The target is bis(5'-nucleosyl)-tetraphosphatase [asymmetrical] from the Patescibacteria group.

Target sequence: MREISAGIIIYRRTKDGPKFLLLYHGGRYWNFPKGKIGDKEARETAFRAALREVREETGLSARDLRFNNRFKVYDRFIYTREKNKIFKIVVYYLAETRQGEIKISEEHSGFGWFLYRDALRMLIHKNLRENLKKANEIVQGKSLRRRKESPAR

Starting minibinder sequence: MKEDLTPEEREKIMALLLAYKSSPEVRQIFRLMIEHPEPAKRAALIVLEQGLNDEQAIELLLAVIEEFLENQ

Modelled complex:
Amino acid sequence: MREISAGIIIYRRTKDGPKFLLLYHGGRYWNFPKGKIGDKEARETAFRAALREVREETGLSARDLRFNNRFKVYDRFIYTREKNKIFKIVVYYLAETRQGEIKISEEHSGFGWFLYRDALRMLIHKNLRENLKKANEIVQGKSLRRRKESPAR
Amino acid sequence: MKEDLTPEEREKIMALLLAYKSSPEVRQIFRLMIEHPEPAKRAALIVLEQGLNDEQAIELLLAVIEEFLENQ
Repeated sequence: MREISAGIIIYRRTKDGPKFLLLYHGGRYWNFPKGKIGDKEARETAFRAALREVREETGLSARDLRFNNRFKVYDRFIYTREKNKIFKIVVYYLAETRQGEIKISEEHSGFGWFLYRDALRMLIHKNLRENLKKANEIVQGKSLRRRKESPAR
Repeated sequence: MKEDLTPEEREKIMALLLAYKSSPEVRQIFRLMIEHPEPAKRAALIVLEQGLNDEQAIELLLAVIEEFLENQ
């Protein structure tokens, strides 16, 4: 059986540097905001599902998000539920927000805005850490490139 | 603070929408632009400041228009 979810790695820039949004799921683990791609409508794309799920889980609206158009990464794993193997695929996009206010859903017991190194420590799964590393490379590279373009010499 | 689209921005949005005019999302956007021109303009300003691919730009535009209409 295959399950497909979509989510968004979300960051905000602060005076201390970029911070990434993590949600605490069911008192058990930290993760990026994500959810299953709905089958209510055959045309729901991964991107539309990601927007919907982020709004449901965090209160961040599509208008609060600024996307990186080249970032699309995947997490793939297998787990067992009631003796059935589930083939899980999660696609992640990357977005900046200026809205730090989060309203978590009932499914989550907490959230946090974490600097990169702290976010790495909260994410216990290797694949999530690898995807955060890829996201951070974009976030850090974009910032550095902007500065080099500006200075007069 | 930006209140209106430049002529270039209007051309960019229209080119995007016309390239995908048969898609259900774009047909809905055209309808919403006629019925709710100010929310649609606000949404276009938000989307155009981003360097999205065409599909993502269309999907985000529709989602933002709908969000503005929900929050009236």

All structures and binding outcomes described here are computed predictions rather than measurements.

## Mutant 1: Q50Y

With Q50Y, the binder is predicted to bind the target far more loosely than the parent sequence, here the starting design. Gln50, in binder helix 3, hydrogen-bonds to the backbone of target Leu65 and Phe67 and rests against target Arg66. The tyrosine mutant cannot be placed reliably on the target. A glutamine amide can both donate and accept hydrogen bonds, and a rigid phenol probably cannot reproduce its geometry. Gln50 is retained.

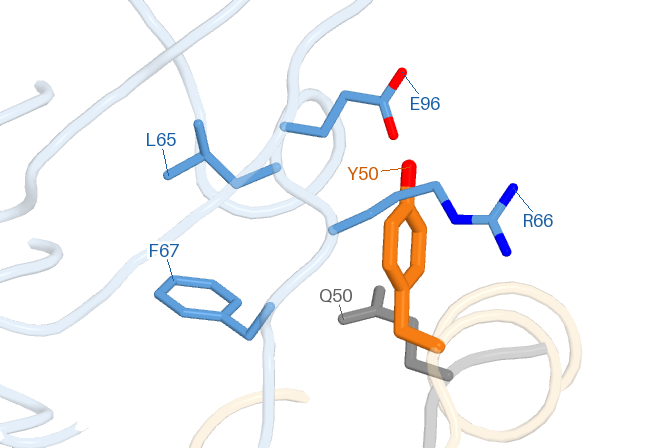
Q50Y overlaid on the parent pose near target Leu65, Arg66, Phe67 and Glu96, with the old side chain gray, the new one orange and target residues blue. Only one of the repeated predictions is pictured each time, with dashes for its possible hydrogen bonds; the text goes by what most predictions agree on, which may be fewer bonds.

## Mutant 2: Q50L

If Q50L is made, predicted binding is severely compromised. Again, no dependable binding mode emerges. Leucine is close to glutamine in size, but its side chain cannot hydrogen-bond to the backbone of target Leu65 and Phe67, which suggests that the polar amide matters more than simply filling the space. The substitution is discarded.

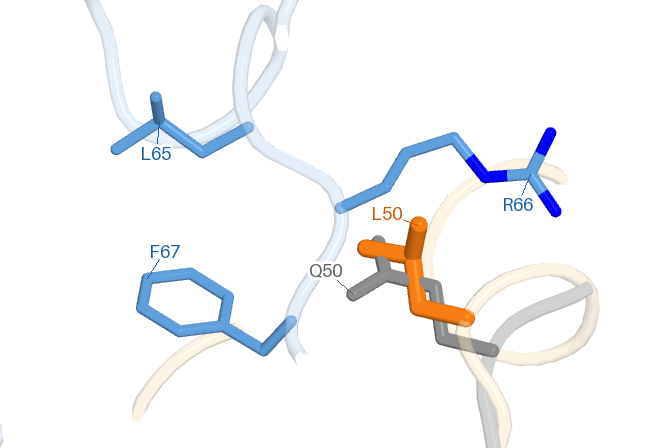
Q50L overlaid on the parent pose, with target Leu65, Arg66 and Phe67.

## Mutant 3: E70K

Provided E70K is present, the binder's hold on the target is expected to loosen. Glu70, in binder helix 4, forms a salt bridge with target Arg55, whereas the mutant's placement is uncertain. Reversing the charge plausibly turns an attraction into a repulsion. The parent sequence keeps Glu70.

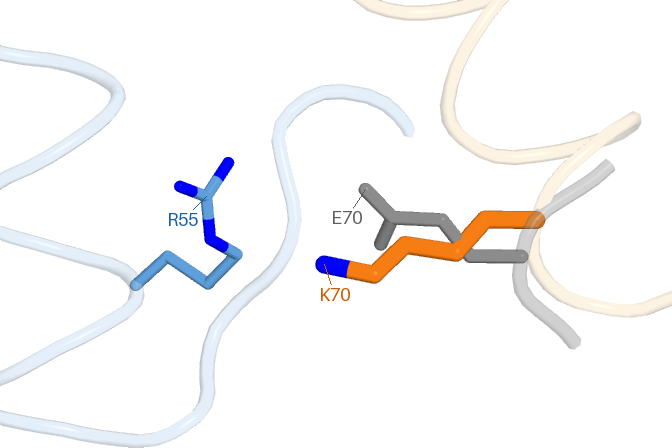
E70K shown with target Arg55.

## Mutant 4: E25L

Once E25L is made, the binder is predicted to grip the target about as tightly as the parent sequence does. Glu25, in binder helix 2, pairs with target Arg48, while Leu25 finds no lasting partner. The salt bridge between binder Glu49 and target Arg66 also disappears. Both ion pairs therefore seem dispensable in this setting, perhaps because water competes for their charges. The substitution is not carried forward.

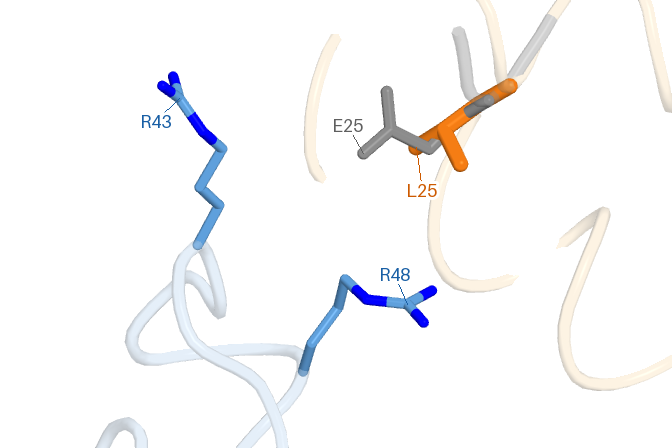
E25L shown with target Arg43 and Arg48.

## Mutant 5: I46Y

With I46Y, modelled binding is much looser. Ile46, in binder helix 3, only grazes target Arg63, and the mutant yields no trustworthy complex, so the contacts do not explain the loss. One possibility is that the larger ring crowds the region around binder Gln50, a helical turn away. Ile46 stays.

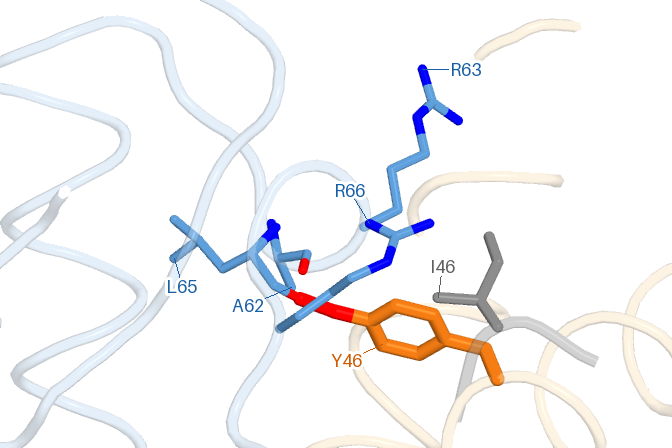
I46Y shown with target Ala62, Arg63, Leu65 and Arg66.

## Mutant 6: Q56M

If Q56M is made, predicted binding is greatly improved. Gln56, in binder helix 4, lies against target Phe47; methionine keeps that contact and also reaches target Phe67. Nearby, binder Leu60 gains packing against target Phe47, and binder Leu52 against target Asn69. A flexible, nonpolar thioether probably suits these aromatic rings better than an amide does, completing a hydrophobic cluster with the binder's leucines. The Q56M mutant becomes the parent sequence.

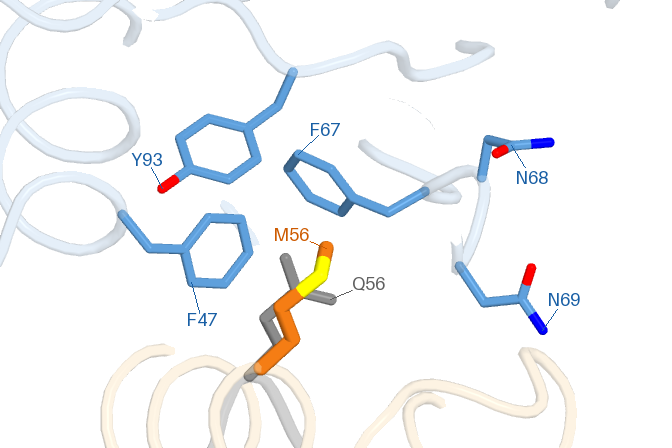
Q56M shown with target Phe47, Phe67, Asn68, Asn69 and Tyr93.

## Mutant 7: L62E

Provided L62E is present, the binder's computed hold stays about the same. Leu62, in binder helix 4, makes only glancing contact with target Arg48, and so does the glutamate. No salt bridge forms, suggesting that an opposite charge nearby is of little use unless it is positioned to pair. The parent sequence is unchanged.

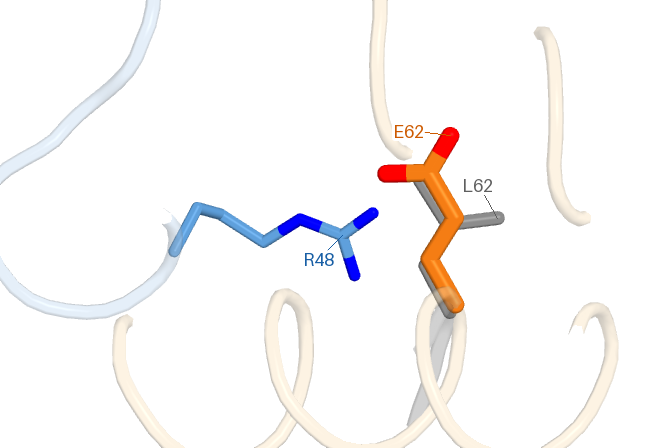
L62E shown with target Arg48.

## Mutant 8: A63L

Once A63L is made, the binder is expected to grip far more loosely than the parent sequence does. Ala63, in binder helix 4, lightly brushes target Arg48, Leu51 and Ala62. Leucine packs against target Arg48 and Leu51, but binder Leu60 loses its contact with target Leu51, and binder Glu67 its packing against target Arg55. The branched side chain appears to make its contacts at its neighbours' expense. Ala63 is retained.

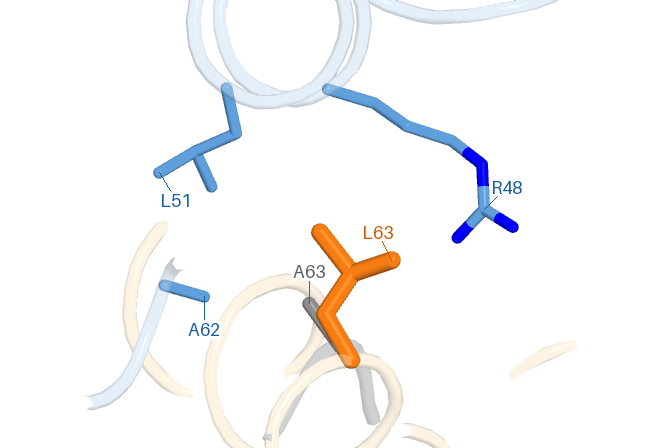
A63L shown with target Arg48, Leu51 and Ala62.

## Mutant 9: V64G

With V64G, the binder is predicted to bind far more loosely. Val64, in binder helix 4, sits against target Ala62 and Arg63, while glycine keeps only a faint contact with that alanine. Binder Glu67 loses its hydrogen bond to the backbone of target Arg63, and binder Leu52 no longer packs against target Asn69. Removing the side chain likely leaves a gap, and glycine may also destabilize the helix. The substitution is dropped.

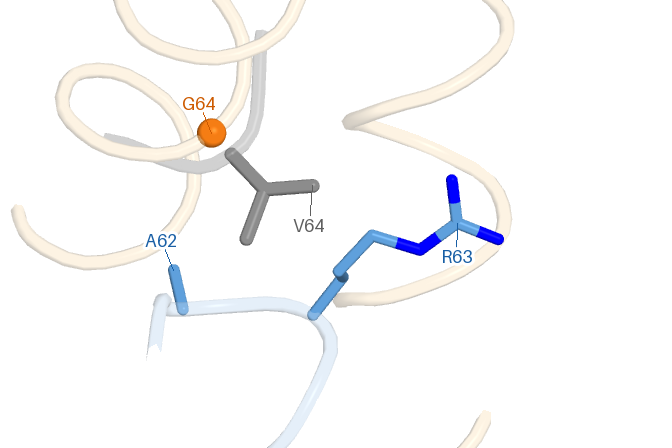
V64G shown with target Ala62 and Arg63.

## Mutant 10: E59A

If E59A is made, modelled binding is compromised. Glu59, in binder helix 4, hydrogen-bonds to target Thr45 and lies along target Thr45, Phe47 and Arg48. Alanine retains only the Phe47 contact, and binder Leu60 loses its packing against the same ring. Both the reach and the polar tip of glutamate seem to contribute. Glu59 stays.

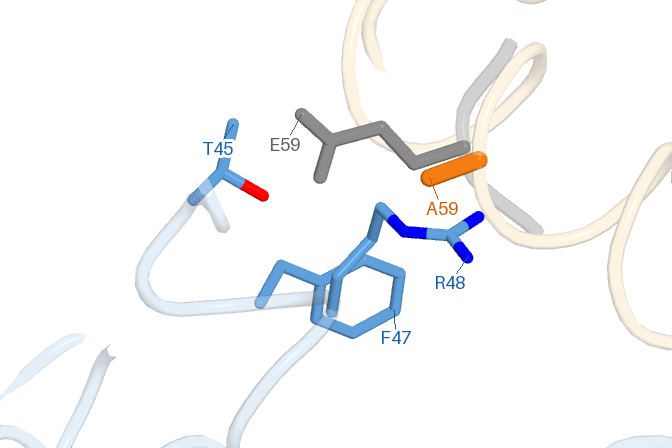
E59A shown with target Thr45, Phe47 and Arg48.

## Mutant 11: L62A

Provided L62A is present, the binder's hold is predicted to tighten. Alanine at binder position 62 scarcely meets target Arg48, just like leucine and glutamate, so the contacts offer no explanation. A small, helix-favoring residue may settle at this edge of the interface more easily than either longer one. L62A joins Q56M in the parent sequence.

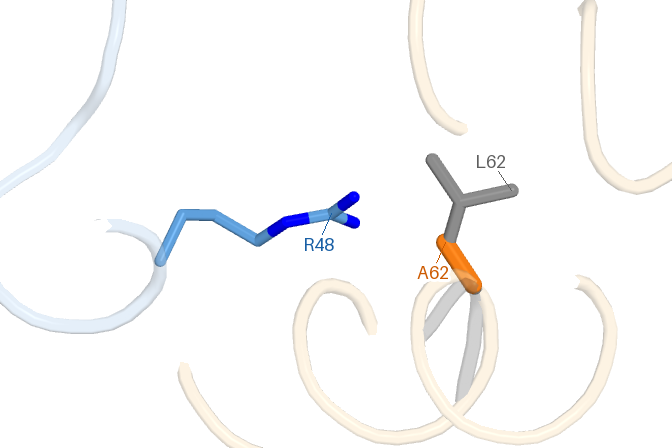
L62A shown with target Arg48.

## Mutant 12: E59Y

Once E59Y is made, the computed grip is looser than that of the parent sequence. Tyrosine preserves the packing of binder Glu59 against target Thr45, Phe47 and Arg48, but not the hydrogen bond to Thr45. Taken with E59A, this suggests that the carboxylate itself matters, through that bond and perhaps through its charge near target Arg48. The substitution is not kept.

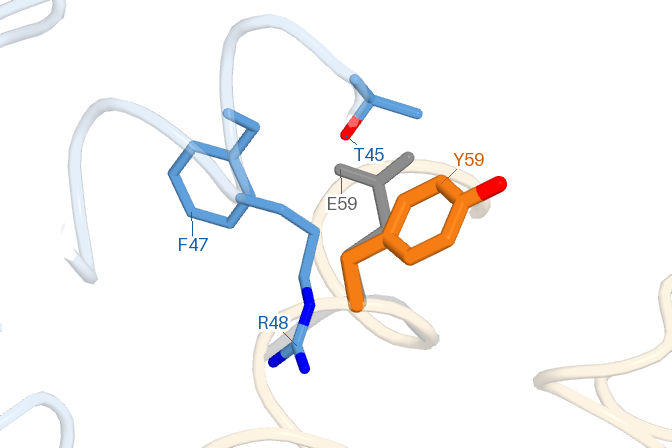
E59Y shown with target Thr45, Phe47 and Arg48.

## Mutant 13: A63Q

With A63Q, the binder is expected to bind much as the parent sequence does. In place of the marginal contacts of binder Ala63, glutamine hydrogen-bonds to target Arg48 and packs against target Leu51 and Ala62. However, binder Gln50 loses its bond to the backbone of target Leu65, and binder Leu60 its contact with target Ala62. Gains and losses apparently cancel, and Ala63 remains.

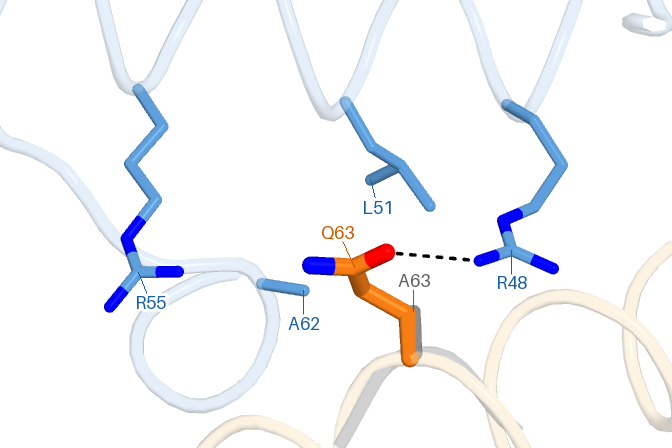
A63Q shown with target Arg48, Leu51, Arg55 and Ala62.

## Mutant 14: Q50W

If Q50W is made, predicted binding is sharply weakened. As with tyrosine and leucine, the mutant has no well-defined position on the target. The indole can donate a hydrogen bond, but it is bulky and lacks the amide oxygen. All three replacements point to a specific fit between binder Gln50 and the backbone of target Leu65 and Phe67. Gln50 is retained.

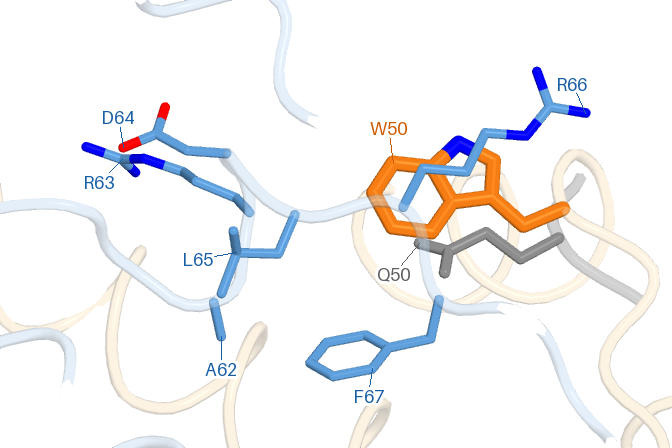
Q50W shown with target Ala62, Arg63, Asp64, Leu65, Arg66 and Phe67.

## Mutant 15: N71D

Provided N71D is present, the modelled hold tightens. Asn71, near the end of binder helix 4, only skims target Arg63. Aspartate forms a salt bridge with this arginine, and binder Glu67 gains one with it as well. Because asparagine and aspartate are nearly the same shape, the added negative charge is the likely cause. N71D is carried into the parent sequence.

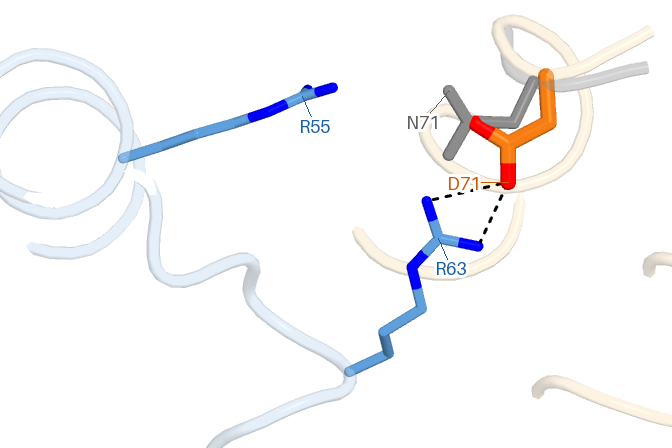
N71D shown with target Arg55 and Arg63.

## Mutant 16: A63Y

Once A63Y is made, the binder is predicted to grip more loosely than the parent sequence does. Where binder Ala63 makes little contact, tyrosine packs against target Arg48, Leu51 and Ala62 and hydrogen-bonds to the backbone of target Arg52. Binder Glu67 gains a salt bridge with target Arg55, while binder Glu59 loses its packing against target Arg48.

These contacts do not fully explain the decline. Nor does size alone, since glutamine is tolerated here and leucine costs more than tyrosine, each against its own parent. Every larger residue tried does, however, appear to displace an existing contact. Ala63 is kept.

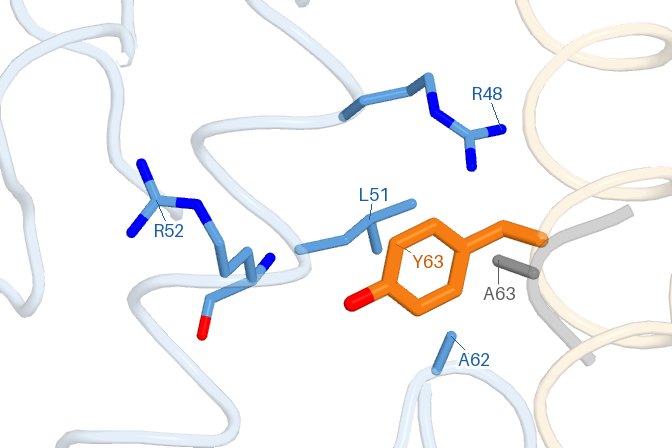
A63Y shown with target Arg48, Leu51, Arg52 and Ala62.

## Final design and interface preferences

The best design carries Q56M, L62A and N71D. It is predicted to bind far better than the starting sequence, and its interface is modelled with confidence.

Final sequence: MKEDLTPEEREKIMALLLAYKSSPEVRQIFRLMIEHPEPAKRAALIVLEQGLNDEMAIELLAAVIEEFLEDQ

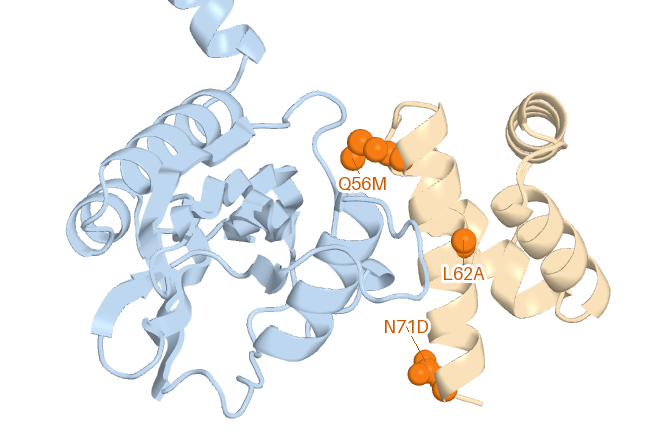
The final complex, with the target pale blue, the binder pale orange and side chains that differ from the start as orange spheres.

The predictions favor nonpolar side chains over the patch formed by target Phe47, Leu51 and Phe67, supplied by binder Leu52, Met56 and Leu60, with binder Val64 covering target Ala62 and Arg63. Of these, only positions 56 and 64 are tested directly. On either side, they favor precise polar partners: glutamine at binder position 50 for the backbone of target Leu65 and Phe67, and glutamate at binder position 59 for target Thr45.

Acidic residues are preferred at the end of helix 4, where binder Glu67 and Asp71 pair with target Arg63 and binder Glu70 pairs with target Arg55. The salt bridges of binder Glu25 and Glu49 seem less important. Alanine is the best residue tried at binder position 62, and nothing tried improves on it at position 63.

On the binder, the predictions argue against aromatic or aliphatic replacements for Gln50, tyrosine at position 46, loss of the carboxylate at 59, leucine or tyrosine at 63, glycine at 64 and a positive charge at 70.